The target is a PqqD family protein from the Terrabacteria group: MRIKQGFVMRDVAGQAVVIATGDASRDFHGMVKLNQTAAVVWHGVEEGLDVKAIAERLVAEYDVEAGRALADVGALLARMREQGFVED

The starting binder is a 119-residue nanobody, numbered sequentially along its chain: EVQLLESGGGEVQPGGSLRLSCAASGFTFSLFAMSWYRQAPGKQREWVSVIDLLGDILYAESVKGRFTISRDNAKNTLYLQMSSLRAEDTAVYYCAKYDGFFLKGTDYWGQGTLVTVKP

Folding the sequences together gives this model.
Amino acid sequence: MRIKQGFVMRDVAGQAVVIATGDASRDFHGMVKLNQTAAVVWHGVEEGLDVKAIAERLVAEYDVEAGRALADVGALLARMREQGFVED
Amino acid sequence: EVQLLESGGGEVQPGGSLRLSCAASGFTFSLFAMSWYRQAPGKQREWVSVIDLLGDILYAESVKGRFTISRDNAKNTLYLQMSSLRAEDTAVYYCAKYDGFFLKGTDYWGQGTLVTVKP
């Protein structure tokens, strides 16, 4: 599982955003804002972490329940895949 | 309308086994993470296990190795196989559907099914 080539996350005025670059910009125009949780998930995927490792990072950073963390990571990854940002 | 209907609770001796089921309707079951929670008398509700839409699974440390969560997306059903039951597992068990983001609240709960492990 990895970020699809041509998508990057940048910090714009304190806001994490995903933008398309290169060939990916032909199919995608604009920016997608990421909240803090989505940014952690994106970063974890860039680092090559699996779903459980990303969830553990959320638990550590936000002192939240592991069940909620795993649920959020799975849902965000599914949405990212649907939007074309993530590939297997 | 989202509906979650737990079943399979009952009384059991220590070391025994039970299988809980949760029949889900009113949403596309396969697209959502599902959890089991439990609430013992006088205690706060606690998370037991989660299975996400990708099939990844986590357990609370207190049940790891004894409980198995699973789902059947064709039947819109969530399961919890409980074995090696102990007195501290006595609780009302709730099926939960996560809604929303940002590590916040479970939005939908069933009425629960009572599991009693006799002393």

The site centres on the target helix from Ala66 to Arg81, where glycines and alanines lie among Leu70, Leu77 and the charged Arg68 and Asp72. The preceding loop and neighbouring helices border it. All structures and binding outcomes here are computed, and none has been measured. Mutated residues are always the binder's, and the starting nanobody is the first running best.

Design 1 combines Leu58→Met in CDR2 with Thr106→Ser in CDR3. The old contacts are unknown because the starting nanobody cannot be placed reliably. With both introduced, predicted binding improves, and both are kept. Met58 rests on target Ala66 and Leu70, while Ser106 grazes target Arg68. Flexible methionine may suit that nonpolar patch, though either mutation could be responsible.

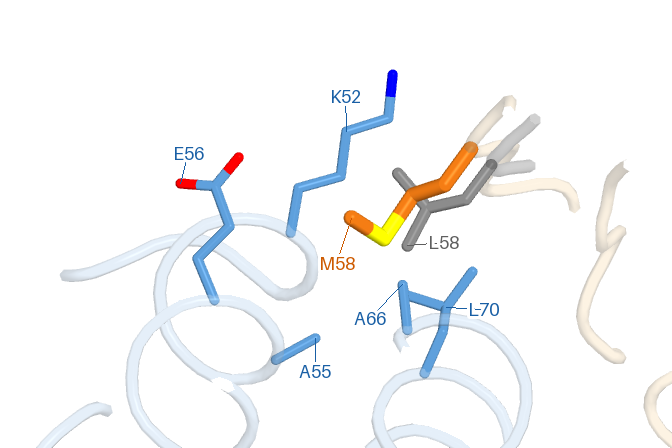
Leu58→Met near target Ala66 and Leu70, with the old side chain gray, the new one orange and target residues blue. Only one of the repeated predictions is pictured each time, with dashes for its possible hydrogen bonds; the text follows the consensus of the predictions, so the two can differ.

Design 2 makes Phe102→Ser and Leu103→Glu in CDR3. Phe102 lies against target Asn35 and Leu76, and Leu103 against target Thr37, Tyr62, Val64 and Asp72. Both backbones hydrogen-bond to Asp72. Carrying this pair, the binder is expected to attach less firmly. No reliable pose remains, plausibly because polar side chains cannot replace the hydrophobic packing.

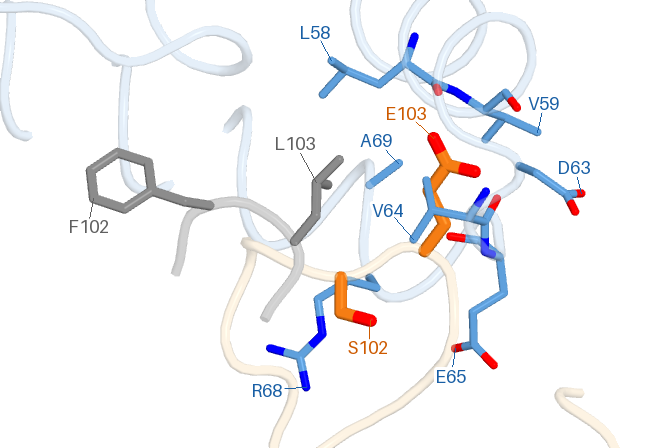
Phe102→Ser and Leu103→Glu overlaid on the earlier pose, near target Val64, Glu65 and Arg68.

Design 3 pairs Ile57→Thr in CDR2 with Phe101→Ser in CDR3. Ile57 brushes target Lys52 and Leu70, and Phe101 target Asp72 and Arg79. In predicted binding, the variant is on par with the running best and is not kept. The Thr57 backbone bonds to target Lys52, Ser101 grazes target Arg68 and Asp72, and gains and losses elsewhere may cancel.

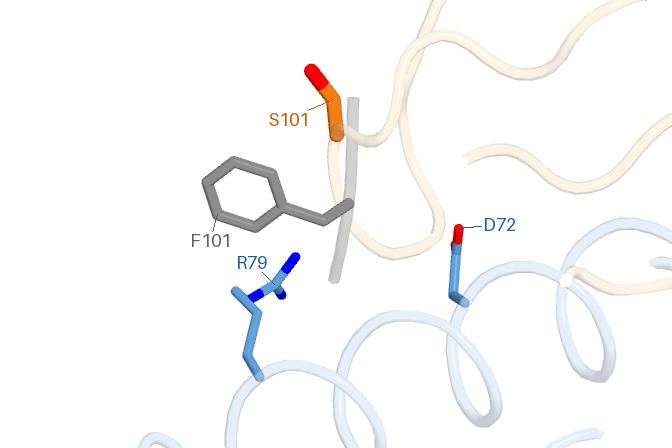
Phe101→Ser with target Asp72 and Arg79.

Design 4 makes Leu103→Tyr, at the leucine lying among target Thr37, Tyr62, Val64 and Asp72. This form is predicted to perform worse than the running best. It cannot be placed with confidence, suggesting that the spot suits an aliphatic side chain over a larger, polar-tipped ring.

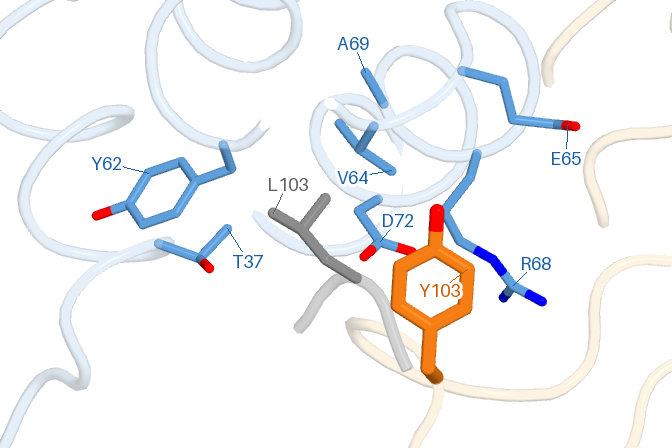
Leu103→Tyr overlaid on the earlier pose, near target Thr37, Tyr62 and Val64.

Design 5 brings Phe102→Tyr, at the contact with target Asn35 and Leu76, and Gly105→Val, at a CDR3 glycine skimming target Arg68. When they enter the running best, modelled binding is greatly weakened. The pose becomes uncertain. The added hydroxyl or a stiffer loop could be the cause.

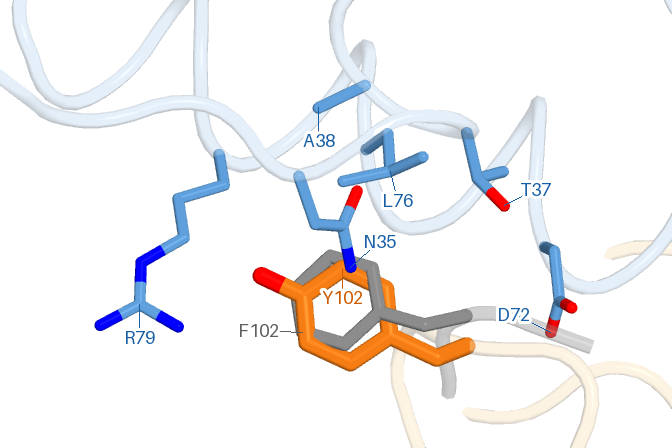
Phe102→Tyr with target Asn35, Asp72 and Leu76.

Design 6 alters the same contacts with Phe102→Met and Gly105→Asn. With these, the binder is predicted to hold less firmly. Again there is no dependable pose. The loop may need the phenyl ring, glycine's backbone freedom, or both.

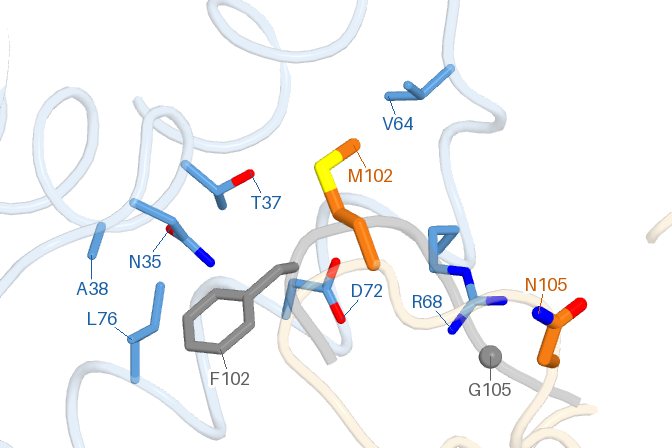
Phe102→Met and Gly105→Asn with target Asn35, Arg68 and Leu76.

Design 7 makes Asp99→Glu, at a CDR3 residue just reaching target Arg68. The mutation leaves computed binding level with the running best and is not retained. Glu99 finds no lasting partner, and although binder Trp47 now meets target Glu65, the longer acid seems to add little.

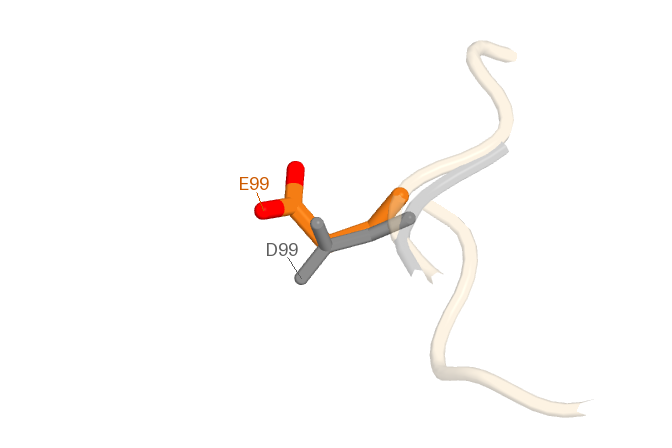
Asp99→Glu, with no target residue near enough to draw.

Design 8 makes Val50→Met in CDR2, where valine sits against target Gly67 and Leu70. The Met50 form performs far worse than the running best in the prediction. No trustworthy pose emerges, probably because so close an approach to the helix leaves no room for a longer side chain.

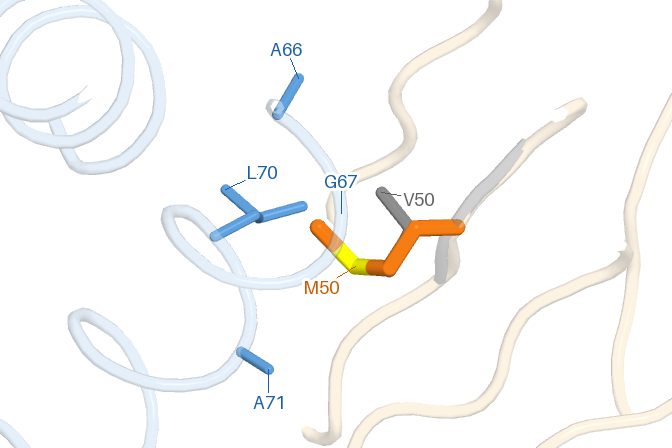
Val50→Met overlaid on the earlier pose, near target Gly67 and Leu70.

Design 9 makes Asp52→Asn in CDR2, where aspartate leans on target Leu70. When it is introduced, predicted binding improves greatly, and this becomes the running best. Asn52 keeps the packing and hydrogen-bonds to the Leu70 backbone. Binder Trp47 gains contact with target Glu65, and binder Leu54 with target Leu77. The likely reason is that an amide can donate a bond to a backbone carbonyl and avoids burying a charge.

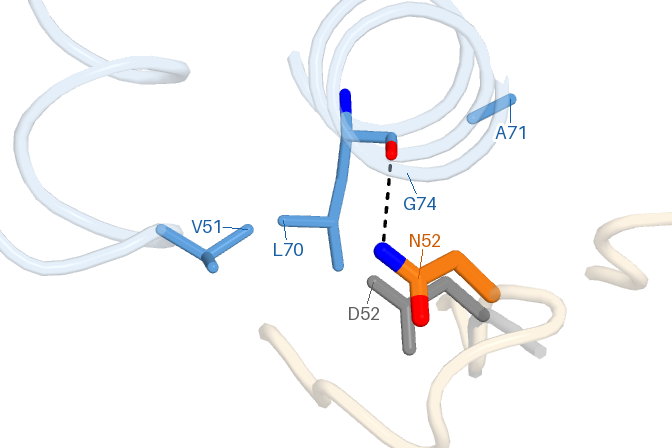
Asp52→Asn with target Leu70, Ala71 and Gly74.

Design 10 makes Tyr98→Glu in CDR3, where the ring covers target Gly67, Arg68 and Ala71. Carrying it, the binder is expected to attach less firmly. Glu98 retains only Gly67 and Ala71, and target Arg68 also loses its bonds to binder Asp99 and Asp107. The ring may position that arginine better than an opposite charge does.

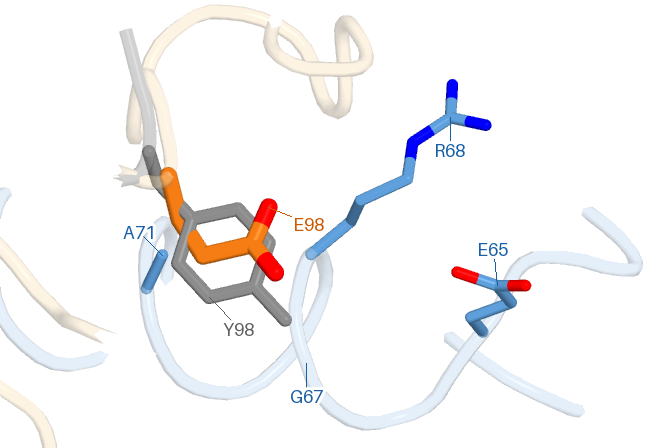
Tyr98→Glu with target Gly67, Arg68 and Ala71.

Design 11 combines Phe101→Thr and Asp107→Val in CDR3. Phe101 grazes target Asp72, and Asp107 forms a salt bridge with target Arg68. In predicted binding, the pair makes the binder superior to the running best, and both are kept. Thr101 lightly touches target Asp72 and Ala75, Val107 brushes Arg68, and the binder's Ser106 backbone now bonds to that arginine. The salt bridge appears dispensable, but neither mutation can be credited alone.

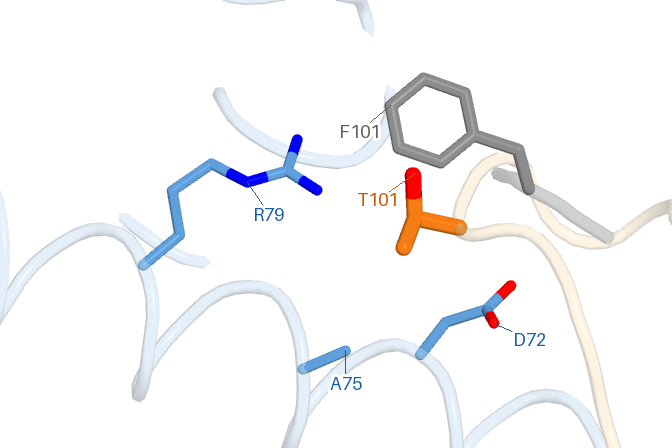
Phe101→Thr with target Asp72, Ala75 and Arg79.

Design 12 makes Leu53→Tyr in CDR2, where leucine covers target Gly74. This form is modelled to perform far worse than the running best. Tyr53 bonds to the Gly74 backbone and reaches target Ala78, but binder Asn52 loses its hydrogen bond and binder Leu54 its packing on target Gly74 and Leu77. The ring probably displaces its neighbours.

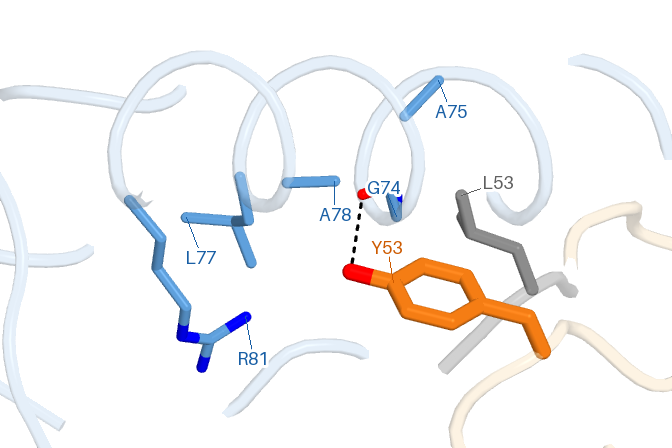
Leu53→Tyr with target Gly74, Leu77 and Ala78.

Design 13 makes Ile57→Thr alone, at a glancing contact with target Leu70. Introducing it leaves predicted binding essentially unchanged, so isoleucine stays. Thr57 touches Leu70 just as lightly, suggesting that polarity matters little here.

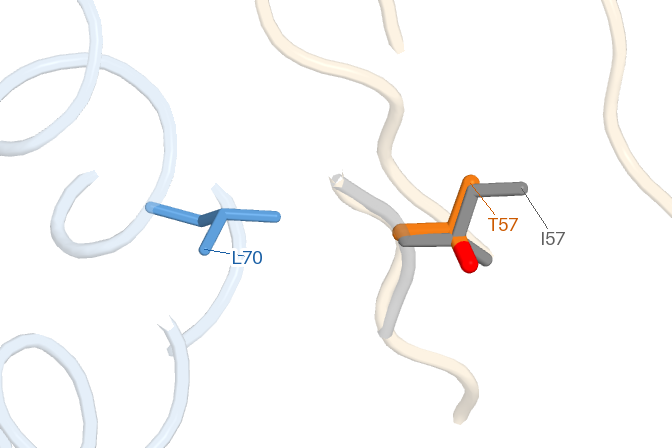
Ile57→Thr with target Leu70.

Design 14 makes Ile57→Val at the same marginal contact. The binder is expected to attach about as firmly, and the running best stands. Val57 also skims target Leu70, consistent with a peripheral position.

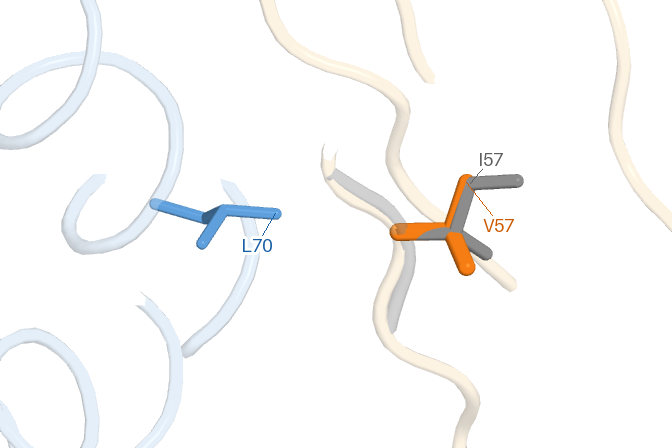
Ile57→Val with target Leu70.

Design 15 makes Leu54→Arg in CDR2, where leucine lies on target Gly74 and Leu77. In computed binding, the variant is on par with the running best and is not adopted. Arg54 keeps both contacts, presumably through its aliphatic stem, despite approaching the like charge of target Arg81.

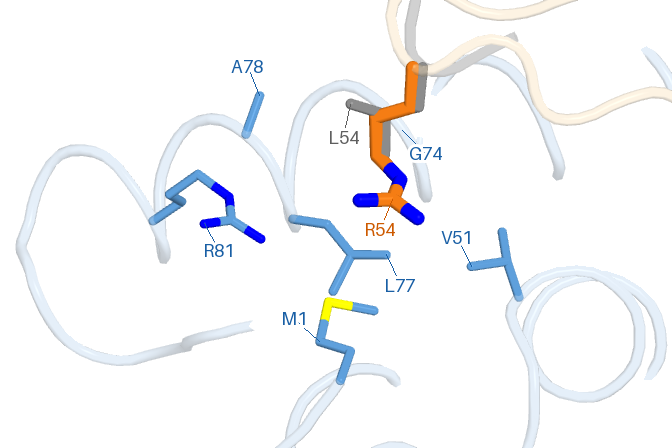
Leu54→Arg with target Gly74, Leu77 and Arg81.

Design 16 pairs Tyr98→Trp with Thr101→Arg. Tyr98 covers target Gly67, Arg68 and Ala71, while Thr101 grazes target Asp72 and Ala75. This form is predicted to perform far worse than the running best. Trp98 keeps tyrosine's partners and Arg101 brushes target Arg68 and Asp72. However, the backbones of binder Asp99 and Ser106 release Arg68, and binder Leu103 leaves target Leu58. Added bulk or repulsion between the arginines may shift CDR3.

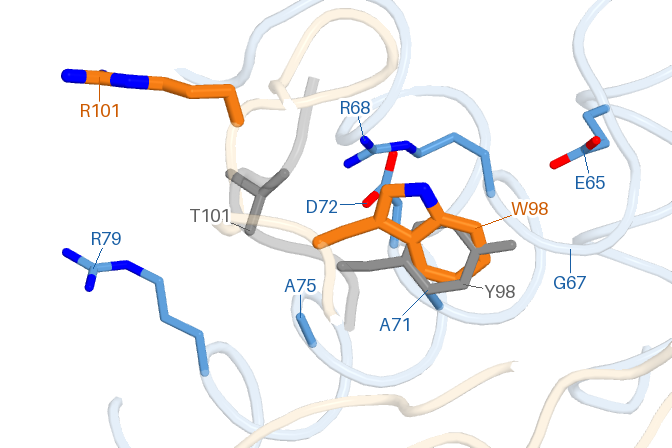
Tyr98→Trp and Thr101→Arg with target Gly67, Arg68, Ala71 and Asp72.

Design 17 makes Leu54→Trp, at the contact with target Gly74 and Leu77. When it enters the running best, predicted binding weakens. Trp54 bonds to the Gly74 backbone and lies against target Gly74, Ala78 and Arg81, but binder Asn52 loses its hydrogen bond and binder Leu103 its contact with target Leu58. As at position 53, a large ring seems to gain contacts at the expense of more useful ones.

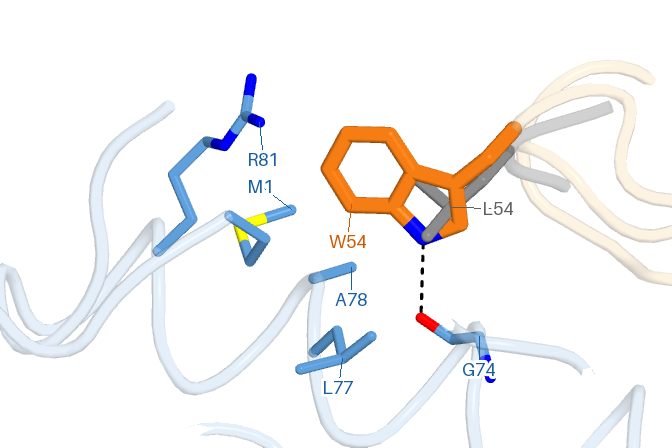
Leu54→Trp with target Gly74, Ala78 and Arg81.

The overall best is design 11, carrying Asp52→Asn, Leu58→Met, Phe101→Thr, Thr106→Ser and Asp107→Val: EVQLLESGGGEVQPGGSLRLSCAASGFTFSLFAMSWYRQAPGKQREWVSVINLLGDIMYAESVKGRFTISRDNAKNTLYLQMSSLRAEDTAVYYCAKYDGTFLKGSVYWGQGTLVTVKP

It is predicted to bind far better than the starting nanobody, with moderate confidence in the modelled interface.

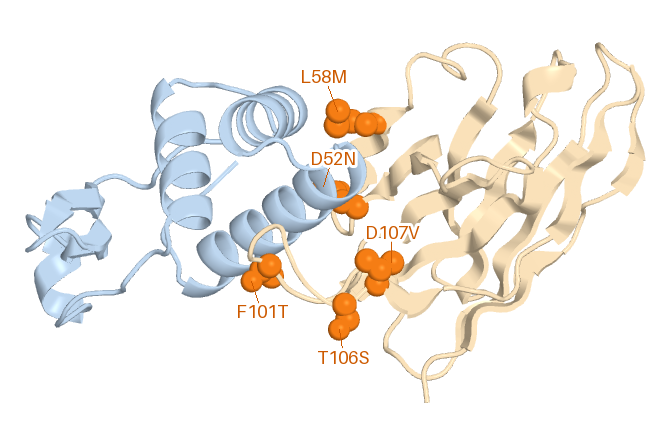
The final complex, with the target pale blue, the binder pale orange and the mutated side chains as orange spheres.

The predictions favor a binder that fits closely along the target helix. In CDR2 that means compact Val50, a neutral hydrogen-bond donor at 52 for the target Leu70 backbone, Leu53, and leucine or arginine at 54, with Met58 lying on target Lys52 and Leu70. Binder framework residues Tyr37 and Trp47 meet target Glu65, though neither is varied. In CDR3 the favored arrangement has Tyr98 over target Arg68, backbone bonds to that arginine, and hydrophobic Leu103. Binder Phe102 and Gly105 are best retained too, although they are only changed alongside other residues. Position 57 tolerates threonine or valine.

The predictions disfavor a longer side chain at 50, aspartate at 52, large aromatic rings at 53, 54 or 103, and glutamate at 98. Above all, they argue against new contacts that cost the Asn52 hydrogen bond or CDR3's backbone hold on target Arg68.